# Reading an Interface: A Minibinder against an Amino-Acid N-Acetyltransferase

## The site and its chemical problem

The target is the amino-acid N-acetyltransferase from *Chitinimonas taiwanensis*, an enzyme of a family that transfers an acetyl group from acetyl-CoA to an amino acid. The sequence used here may be one domain of the protein.

Target sequence: MHIEPISDLRAAQQLLAAMDLPYADLATLPDLTLVGMHSAGELVAMAGIEGHAQIGLLRSLAVAPAYRQQGLASQLIAHLEQLARQQGRHTLYLLTTSAEAFFVRHGYQAIAREAAPPALRQTSQFSTLCPASARILSKPLT

The binder is a minibinder of 83 residues.

Starting binder sequence: DRNTPEYAREIKAWARGKGIPVRYLAAVNSVVFEPASKEELGEVIRTVLRIARKHGLGSPEKIRVVMDVDGKDIWVVFKFRPN

Computed backbone of the complex, before any changes:
Amino acid sequence: MHIEPISDLRAAQQLLAAMDLPYADLATLPDLTLVGMHSAGELVAMAGIEGHAQIGLLRSLAVAPAYRQQGLASQLIAHLEQLARQQGRHTLYLLTTSAEAFFVRHGYQAIAREAAPPALRQTSQFSTLCPASARILSKPLT
Amino acid sequence: DRNTPEYAREIKAWARGKGIPVRYLAAVNSVVFEPASKEELGEVIRTVLRIARKHGLGSPEKIRVVMDVDGKDIWVVFKFRPN
Repeated sequence: MHIEPISDLRAAQQLLAAMDLPYADLATLPDLTLVGMHSAGELVAMAGIEGHAQIGLLRSLAVAPAYRQQGLASQLIAHLEQLARQQGRHTLYLLTTSAEAFFVRHGYQAIAREAAPPALRQTSQFSTLCPASARILSKPLT
Repeated sequence: DRNTPEYAREIKAWARGKGIPVRYLAAVNSVVFEPASKEELGEVIRTVLRIARKHGLGSPEKIRVVMDVDGKDIWVVFKFRPN
């Protein structure tokens, strides 16, 4: 299954909505990279980077239930890390309530909320879309 | 076709006859519409629920309506339980 850029923002929003994940702010982001995987012409897995100069916020990681347990999430994360390096980003961050162990296996580490860069604390993900109980993880890309 | 369940095929046929954009998302067993108006949205909701009941499905797991300012950019997601 091939990873490619997502050009159809509405299809991405519809998949996220169907999976009960945040989607409403995607159209407003000036520096957003979205990649996805298709099966029979349907978007079935996706992930993105919300860019903030030399750092990125990994977000919108979704794998449709029928496609889970096939390593697709790991492939998307590895692809985005490579893209982030090519974009000149030195660190990726993310928020998660349920997937900390998965990201730790991929080299991410938990950080205190106050240790997150100010630019990220002002984002919709940090301020409104994720619960206060969400864990904040980071990974240096250098 | 082979990956589209009967209820979704009937919904798509109805939408095509009405000229309402519709998409079936097989991977999440969901139907998505883009009605042109609130009136059309109401007709979509009634029709989808009727067709789903005809085919023995329960209520959708979720119905999510997204509507922009002025109600001119509308879309709705009907998520059914996985098969």

The target's site mixes several kinds of surface. One helix presents Arg10, Gln13 and Gln14, then the small residues Ala17 and Ala18. Nearby loops add acidic Asp20 and aromatic Tyr23. A strand carries Glu42, Leu43 and Val44, with Tyr67 close by. A binder must therefore answer charges of both signs while also covering small, flat, greasy patches.

The starting binder meets this surface mainly with its strands and the loops between them. Each candidate below mutates the template, meaning the best design so far, and replaces it only if predicted to be better. Every structure and every verdict on binding here is computed; none is measured in the laboratory.

## 1. Arginine 23 to leucine

This candidate makes one mutation on the binder's first strand, arginine 23 to leucine. It is expected to be a weaker binder, so the template stays. In the template, Arg23 forms a salt bridge with the target's Asp8 and a hydrogen bond to Gln14. The new complex has no reliable model, but leucine carries no charge and cannot replace that salt bridge, which probably contributes to the loss.

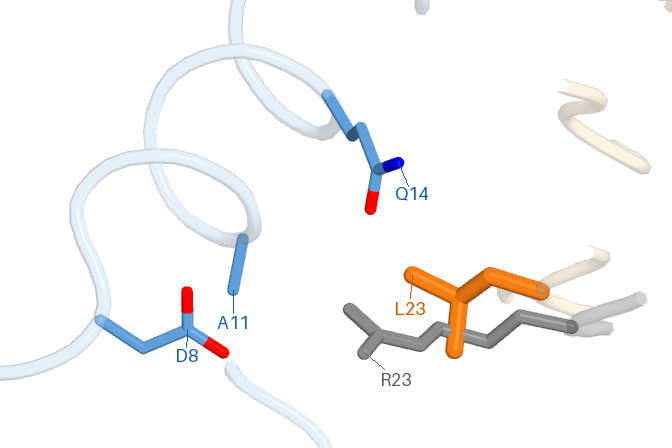
Close-up of arginine 23 to leucine, with the old side chain in gray, the new one in orange, and the target's Asp8, Ala11 and Gln14 in blue. Only one of the repeated predictions is pictured each time, with dashes for its possible hydrogen bonds; the text goes by what most predictions agree on, which may be fewer bonds.

## 2. Arginine 23 to alanine, leucine 25 to arginine, glutamate 34 to tyrosine

Three mutations arrive together: arginine 23 to alanine and leucine 25 to arginine on the first strand, and glutamate 34 to tyrosine in a loop. The set is predicted to impair binding severely, and the template is kept. Before the change, Leu25 packs against the target's Gln14, while Glu34 pairs with Arg10. Two charged partners, Arg23 and Glu34, disappear at once, a likely handicap, though the three effects cannot be separated.

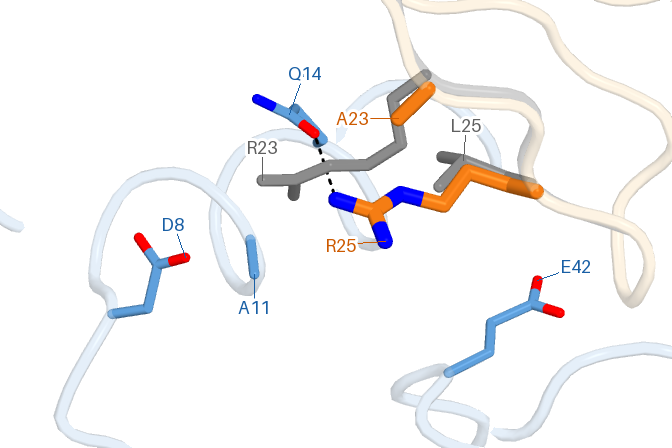
Close-up of leucine 25 to arginine and arginine 23 to alanine, with the target's Asp8, Ala11, Gln14 and Glu42.

## 3. Tryptophan 75 to aspartate

The single mutation here is tryptophan 75 to aspartate, on the binder's fourth strand. The candidate is expected to be a much weaker binder and is not carried forward. Trp75 is the broadest contact in the template, lying against the target's Arg10, Gln13, Gln14, Ala17 and Tyr23. Aspartate is small and charged, so it presumably cannot cover that surface, even with Arg10 nearby.

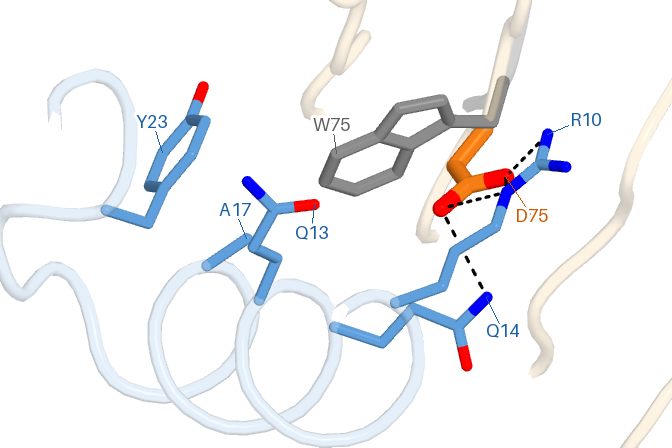
Close-up of tryptophan 75 to aspartate, with the target's Arg10, Gln13, Gln14, Ala17 and Tyr23.

## 4. Arginine 64 to histidine, tryptophan 75 to histidine, lysine 79 to isoleucine

This candidate combines arginine 64 to histidine on the third strand with tryptophan 75 to histidine and lysine 79 to isoleucine on the fourth. It is predicted to impair binding, and the template is unchanged. Arg64 had paired with the target's Asp20 and rested on Tyr23; Lys79 had bonded to the backbone of Ala18. Histidine is a smaller ring than tryptophan, so lost coverage at position 75 may again matter, but the blame cannot be divided.

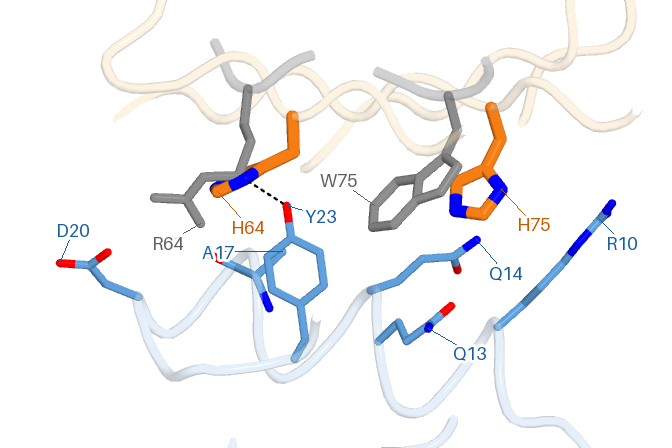
Close-up of tryptophan 75 to histidine and arginine 64 to histidine, with the target's Arg10, Gln13, Gln14, Ala17, Asp20 and Tyr23.

## 5. Tyrosine 24 to glutamine, leucine 25 to lysine, glutamate 34 to aspartate

Here tyrosine 24 becomes glutamine and leucine 25 becomes lysine on the first strand, while glutamate 34 becomes aspartate in its loop. A weaker binder is expected, and the template stands. Tyr24 had only grazed the target's Glu42, whereas Leu25 packed on Gln14 and Glu34 held Arg10. Aspartate keeps the negative charge but is shorter, so it may reach Arg10 less well; without a dependable model, that remains a guess.

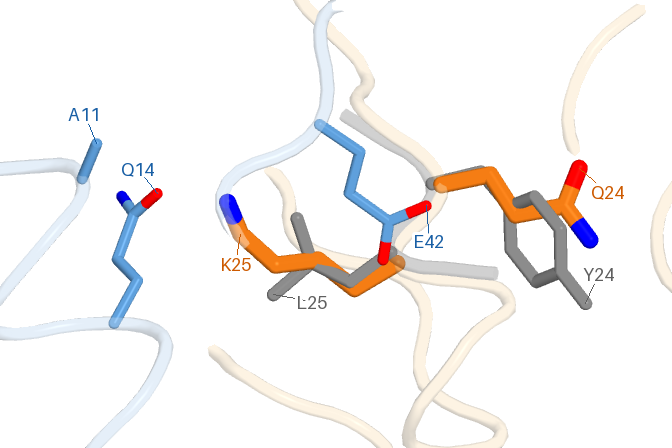
Close-up of leucine 25 to lysine and tyrosine 24 to glutamine, with the target's Ala11, Gln14 and Glu42.

## 6. Tryptophan 75 to phenylalanine, valine 77 to alanine

Both mutations sit on the fourth strand: tryptophan 75 to phenylalanine and valine 77 to alanine. Together they are predicted to impair binding by a large margin, leaving the template in place. Trp75 spans five target residues, and Val77 packs on the target's Ala18. Each replacement is smaller than the original, so reduced coverage is a reasonable inference. Phenylalanine is still aromatic, which hints that aromatic character alone may not suffice at position 75.

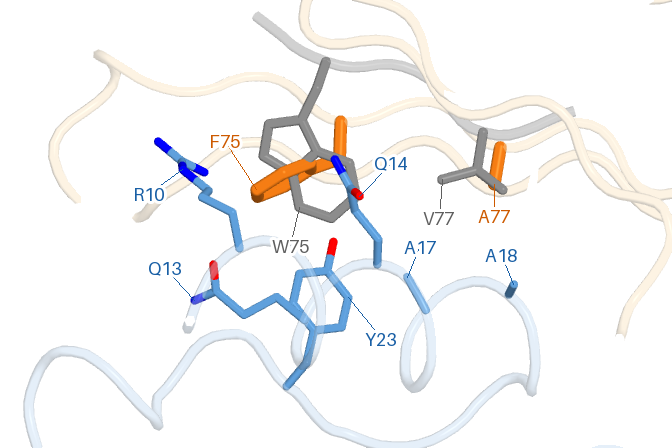
Close-up of tryptophan 75 to phenylalanine and valine 77 to alanine, with the target's Arg10, Gln13, Gln14, Ala17, Ala18 and Tyr23.

## 7. Leucine 25 to asparagine

This candidate changes leucine 25 to asparagine on the first strand. Its predicted binding is about equal to the template's, so the template is retained. The modelled contacts, however, are rearranged. Asn25 leaves the target's Gln14, packs on Glu42 and bonds to the backbone of Leu43. The binder's Arg23 switches its salt bridge from Asp8 to Glu42, and the backbone bonds from Ala26 and Ala27 to Glu42 vanish. Gains and losses plausibly cancel.

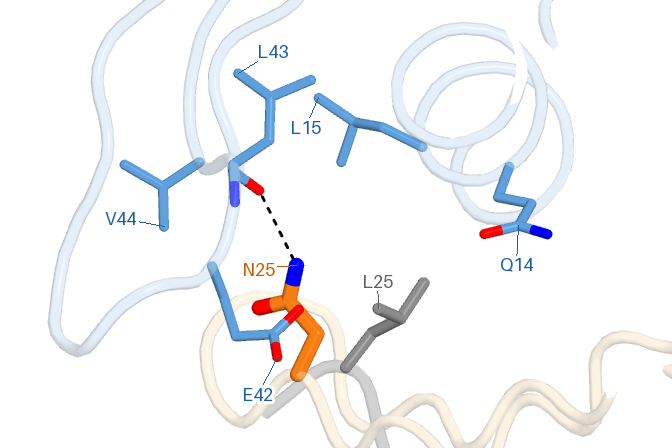
Close-up of leucine 25 to asparagine, with the target's Gln14, Leu15, Glu42, Leu43 and Val44.

## 8. Alanine 27 to serine, histidine 55 to tyrosine

Two mutations are paired: alanine 27 to serine in a loop at the interface, and histidine 55 to tyrosine on the second helix. The pair is predicted to improve binding and becomes the new template. Ser27 keeps the backbone bond to the target's Glu42 and adds a second hydrogen bond to it, still packing on Tyr67. Residue 55 has no steady contact with the target before or after. The small polar side chain of serine offers a plausible reason for the gain, but the pair was never split.

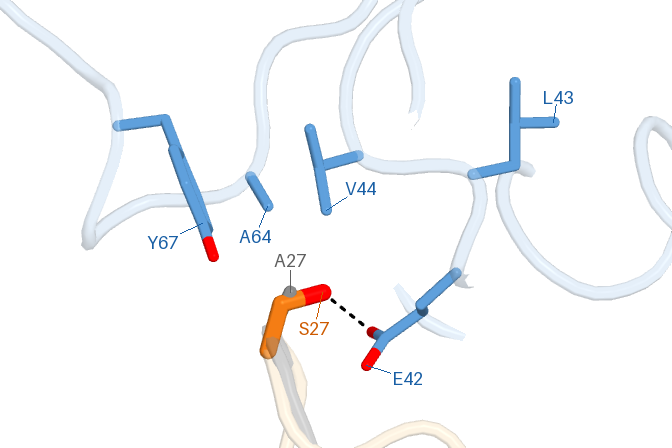
Close-up of alanine 27 to serine, with the target's Glu42, Leu43, Val44, Ala64 and Tyr67.

## 9. Aspartate 68 to phenylalanine

On the third strand, aspartate 68 becomes phenylalanine. This one mutation is expected to give a far stronger binder, and it joins the template. Phe68 makes only a light contact with the target's Tyr23, where Asp68 had made none. Elsewhere, the binder's Glu34 now also packs on Arg10, Arg64 on Asp20 and Val66 on Ala17, while the salt bridges from Arg23 to Asp8 and from Lys62 to Asp20 are lost. Trading a charge for an aromatic ring near Tyr23 may help, but the contacts do not fully explain so large a gain.

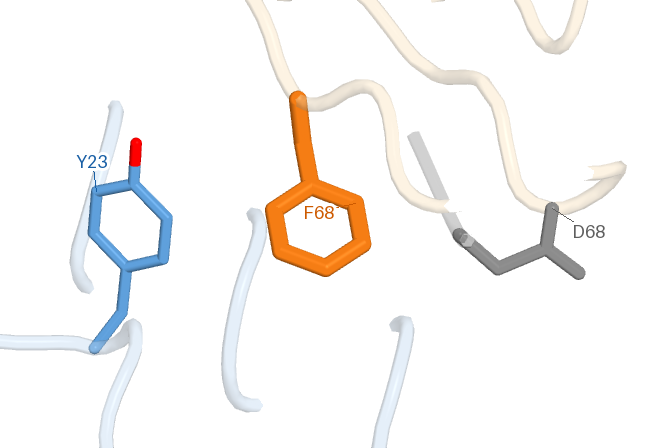
Close-up of aspartate 68 to phenylalanine, with the old binder laid onto the new pose and the target's Tyr23 drawn.

## 10. Alanine 26 to proline, glycine 58 to aspartate, arginine 81 to tyrosine

Three loop positions change: alanine 26 to proline, glycine 58 to aspartate and arginine 81 to tyrosine. No real difference in binding is predicted, and the template remains. Pro26 gives up the backbone bond that Ala26 made to the target's Glu42, keeping only a slight touch. Asp58 stays clear of the target, and Tyr81 just brushes Ala18. The contacts do not show what offsets the lost bond.

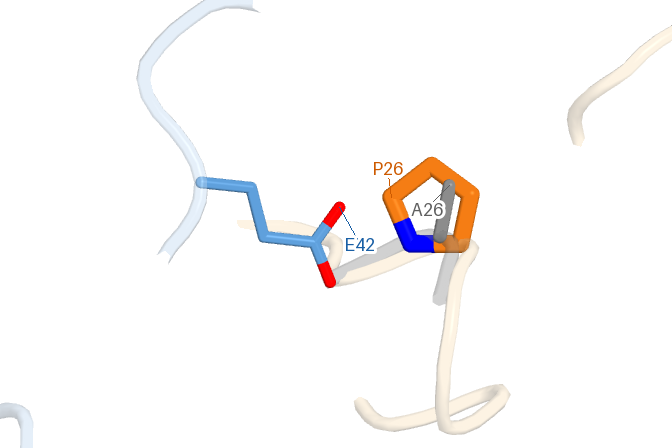
Close-up of alanine 26 to proline, with the target's Glu42.

## 11. Asparagine 3 to aspartate, alanine 26 to proline, methionine 67 to proline

Alanine 26 to proline returns, now with asparagine 3 to aspartate in a loop and methionine 67 to proline on the third strand. This candidate is predicted to bind far more weakly, so the template holds. Pro26 packs on the target's Glu42 but again lacks the backbone bond. The binder's Leu25, Val28 and Val66 lose their packing on Glu42, Ala18 and Ala17 respectively, while Arg23 regains Asp8. Lost packing may outweigh that regained salt bridge; which mutation is responsible is unclear.

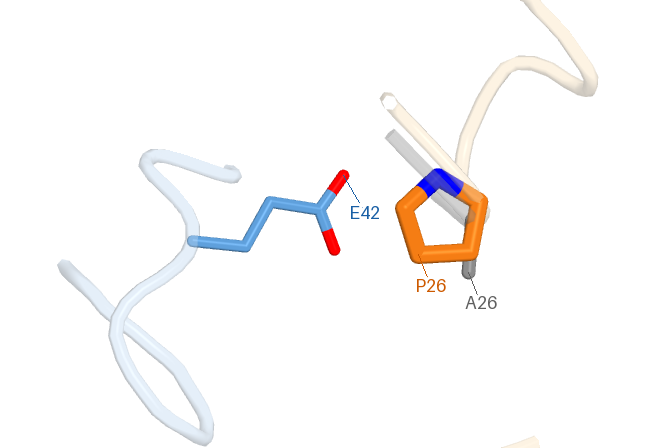
Close-up of alanine 26 to proline in this second combination, with the target's Glu42.

## 12. Arginine 23 to leucine, leucine 25 to alanine, glutamate 34 to arginine

This candidate mutates arginine 23 to leucine, leucine 25 to alanine and glutamate 34 to arginine. It is expected to be a much weaker binder, and the template is untouched. In the template, Arg23 bonds to the target's Gln14, Leu25 packs on Glu42, and Glu34 contacts both Arg10 and Gln14. Arg34 would bring a positive charge towards Arg10, where repulsion is likely, although the other two changes may share the cost.

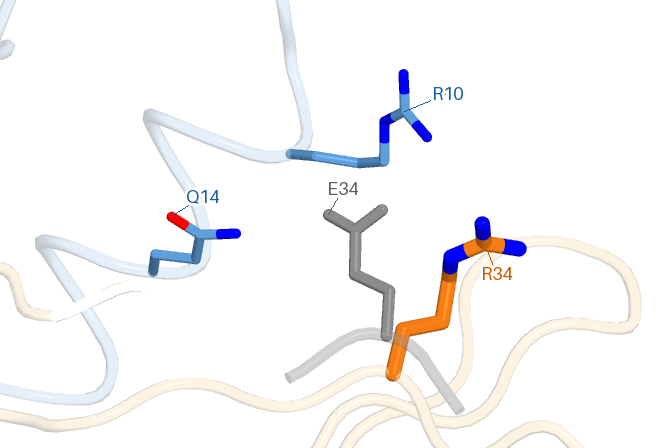
Close-up of glutamate 34 to arginine, with the target's Arg10 and Gln14.

## 13. Serine 30 to isoleucine, aspartate 73 to asparagine

Serine 30 to isoleucine lies on the second strand and aspartate 73 to asparagine on the fourth. The combination is predicted to impair binding, and the template is kept. Ile30 gains packing on the target's Ala18, but Asn73 merely grazes Arg10, with which Asp73 had formed a salt bridge. Asparagine has no charge, so this lost pairing is a likely part of the decline, unproven while both mutations are present.

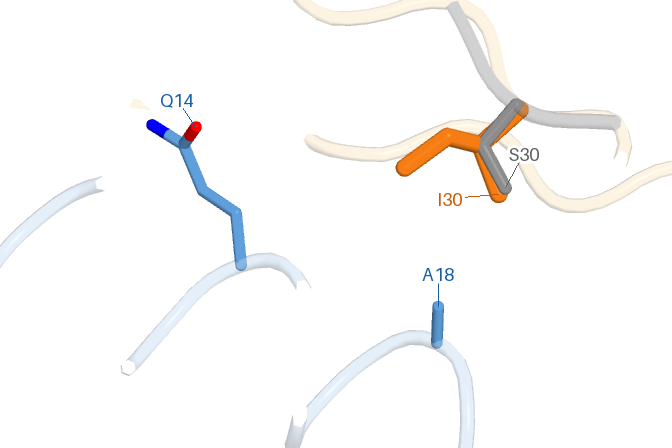
Close-up of serine 30 to isoleucine, with the target's Gln14 and Ala18.

## 14. Threonine 4 to isoleucine, isoleucine 63 to leucine

The mutations are threonine 4 to isoleucine, in a loop, and isoleucine 63 to leucine, on the third strand. Predicted binding is essentially unchanged, and the template stays. Neither position has a steady contact with the target before or after, which fits the flat result.

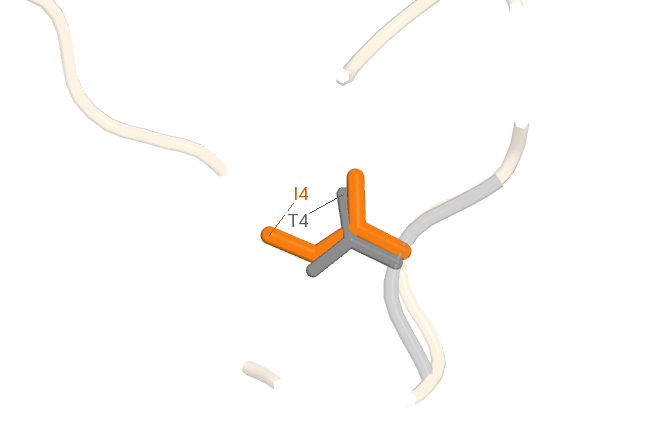
Close-up of threonine 4 to isoleucine, with no target residue close enough to be drawn.

## 15. Arginine 81 to tyrosine

Arginine 81 to tyrosine, in a loop, is now tested alone. The candidate is expected to bind about as well as the template, which is not replaced. Neither side chain settles on the target, so the modelled interface gives little reason to expect a change.

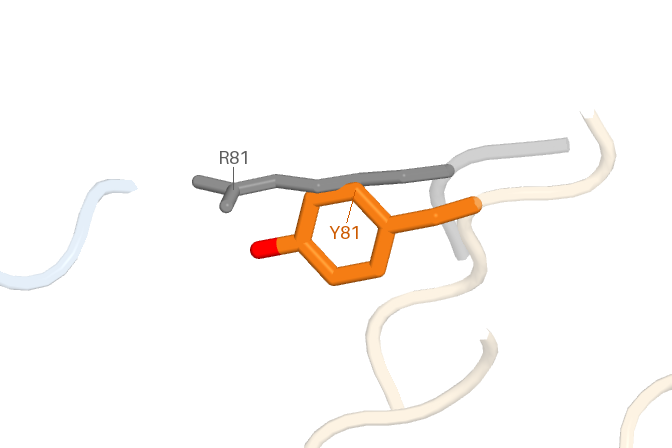
Close-up of arginine 81 to tyrosine, with no target residue close enough to be drawn.

## 16. Threonine 4 to isoleucine, methionine 67 to proline, arginine 81 to tyrosine

This candidate joins threonine 4 to isoleucine and arginine 81 to tyrosine with methionine 67 to proline. It is predicted to improve binding, and all three mutations enter the template. Residues 4 and 81 remain away from the target, and residue 67 only skims Tyr23, as before. The contacts do not explain the gain. Tyr81 was neutral alone and Ile4 neutral beside Leu63, which draws attention to Pro67 but does not isolate it.

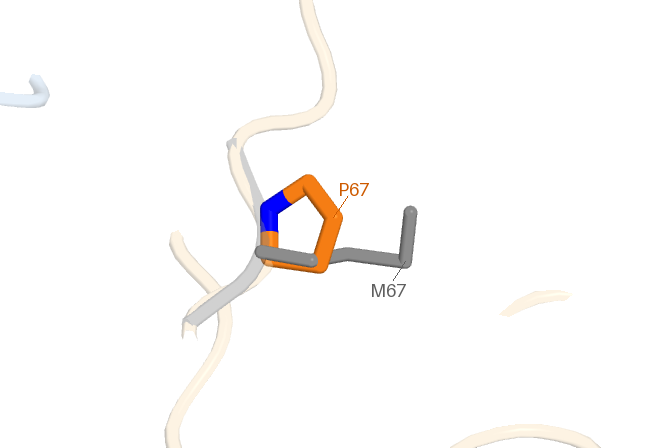
Close-up of methionine 67 to proline, with no target residue close enough to be drawn.

## 17. Serine 30 to tryptophan, aspartate 73 to tyrosine

Two strand positions change again: serine 30 to tryptophan and aspartate 73 to tyrosine. A much weaker binder is expected, and the template stands. Ser30 had only a slight contact with the target's Ala18, while Asp73 paired with Arg10. Tyrosine cannot supply the missing negative charge, a probable cost, but the bulky Trp30 may also contribute and no trustworthy pose can settle the matter.

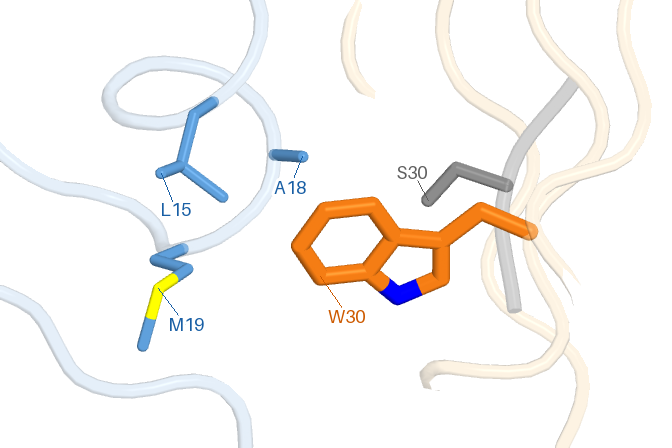
Close-up of serine 30 to tryptophan, with the target's Leu15, Ala18 and Met19.

## 18. Valine 66 to glutamate

On the third strand, valine 66 becomes glutamate. Predicted binding is level with the template, so valine is retained. Val66 packs on the target's Ala17 and Tyr23; Glu66 gives up Ala17, still packs on Tyr23 and adds a hydrogen bond to it. The new polar contact may compensate for the lost packing.

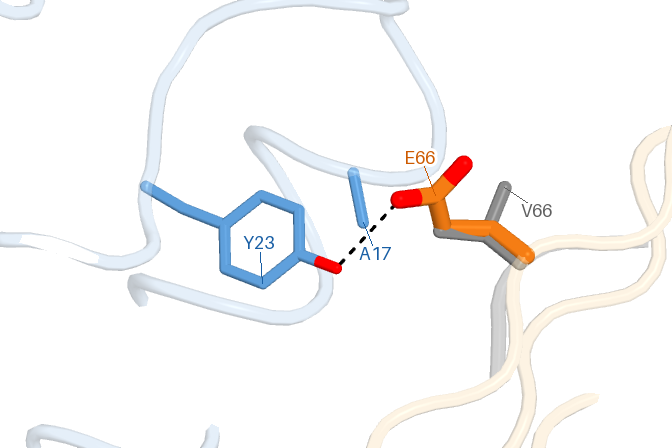
Close-up of valine 66 to glutamate, with the target's Ala17 and Tyr23.

## The overall best design

The best design is the template formed at candidate 16. It carries Ile4, Ser27, Tyr55, Pro67, Phe68 and Tyr81, and is expected to be a far stronger binder than the starting design.

Final binder sequence: DRNIPEYAREIKAWARGKGIPVRYLASVNSVVFEPASKEELGEVIRTVLRIARKYGLGSPEKIRVVPFVDGKDIWVVFKFYPN

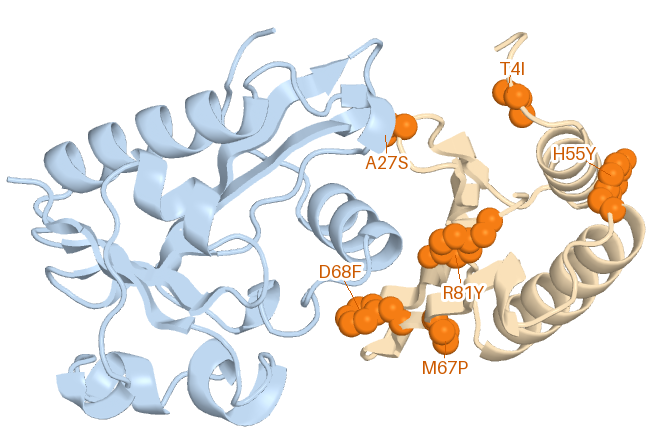
The whole final complex, with the target in pale blue, the binder in pale orange, and side chains that differ from the start as orange spheres.

## What this target wants from a binder

The predictions favor a large aromatic side chain at binder position 75, and specifically tryptophan. It covers the target's Arg10, Gln13, Gln14, Ala17 and Tyr23. Aspartate alone was much worse, and histidine and phenylalanine both appeared in losing sets.

They also favor acidic residues facing the target's Arg10. Glu34 and Asp73 both fill this role in the final model. Every replacement at either position accompanied a predicted loss, though always alongside other mutations. Removing or reversing these charges is best avoided, and even shortening Glu34 to aspartate is suspect.

Near the target's Glu42, a small polar residue such as Ser27 looks favorable. Arg23 is worth keeping: leucine alone weakened predicted binding, even though the final model has Arg23 bonding to Gln14 rather than Asp8. Position 25 is more permissive, since asparagine matched leucine, but lysine, arginine and alanine there came only in losing sets.

Around the target's Tyr23, Phe68 brings the clearest single gain, while valine and glutamate at position 66 are predicted to serve equally well. Arg64, which reaches Asp20 and the backbone of Ala17 and Ala18, seems worth preserving, though its replacement was never tested alone.

Finally, contact lists have limits. Changes at positions 4, 63 and 81 were neutral when tested apart from Pro67, as their distance from the target would suggest. Pro67 itself appeared in one improved set and one much poorer one, so its value depends on context or on its companions.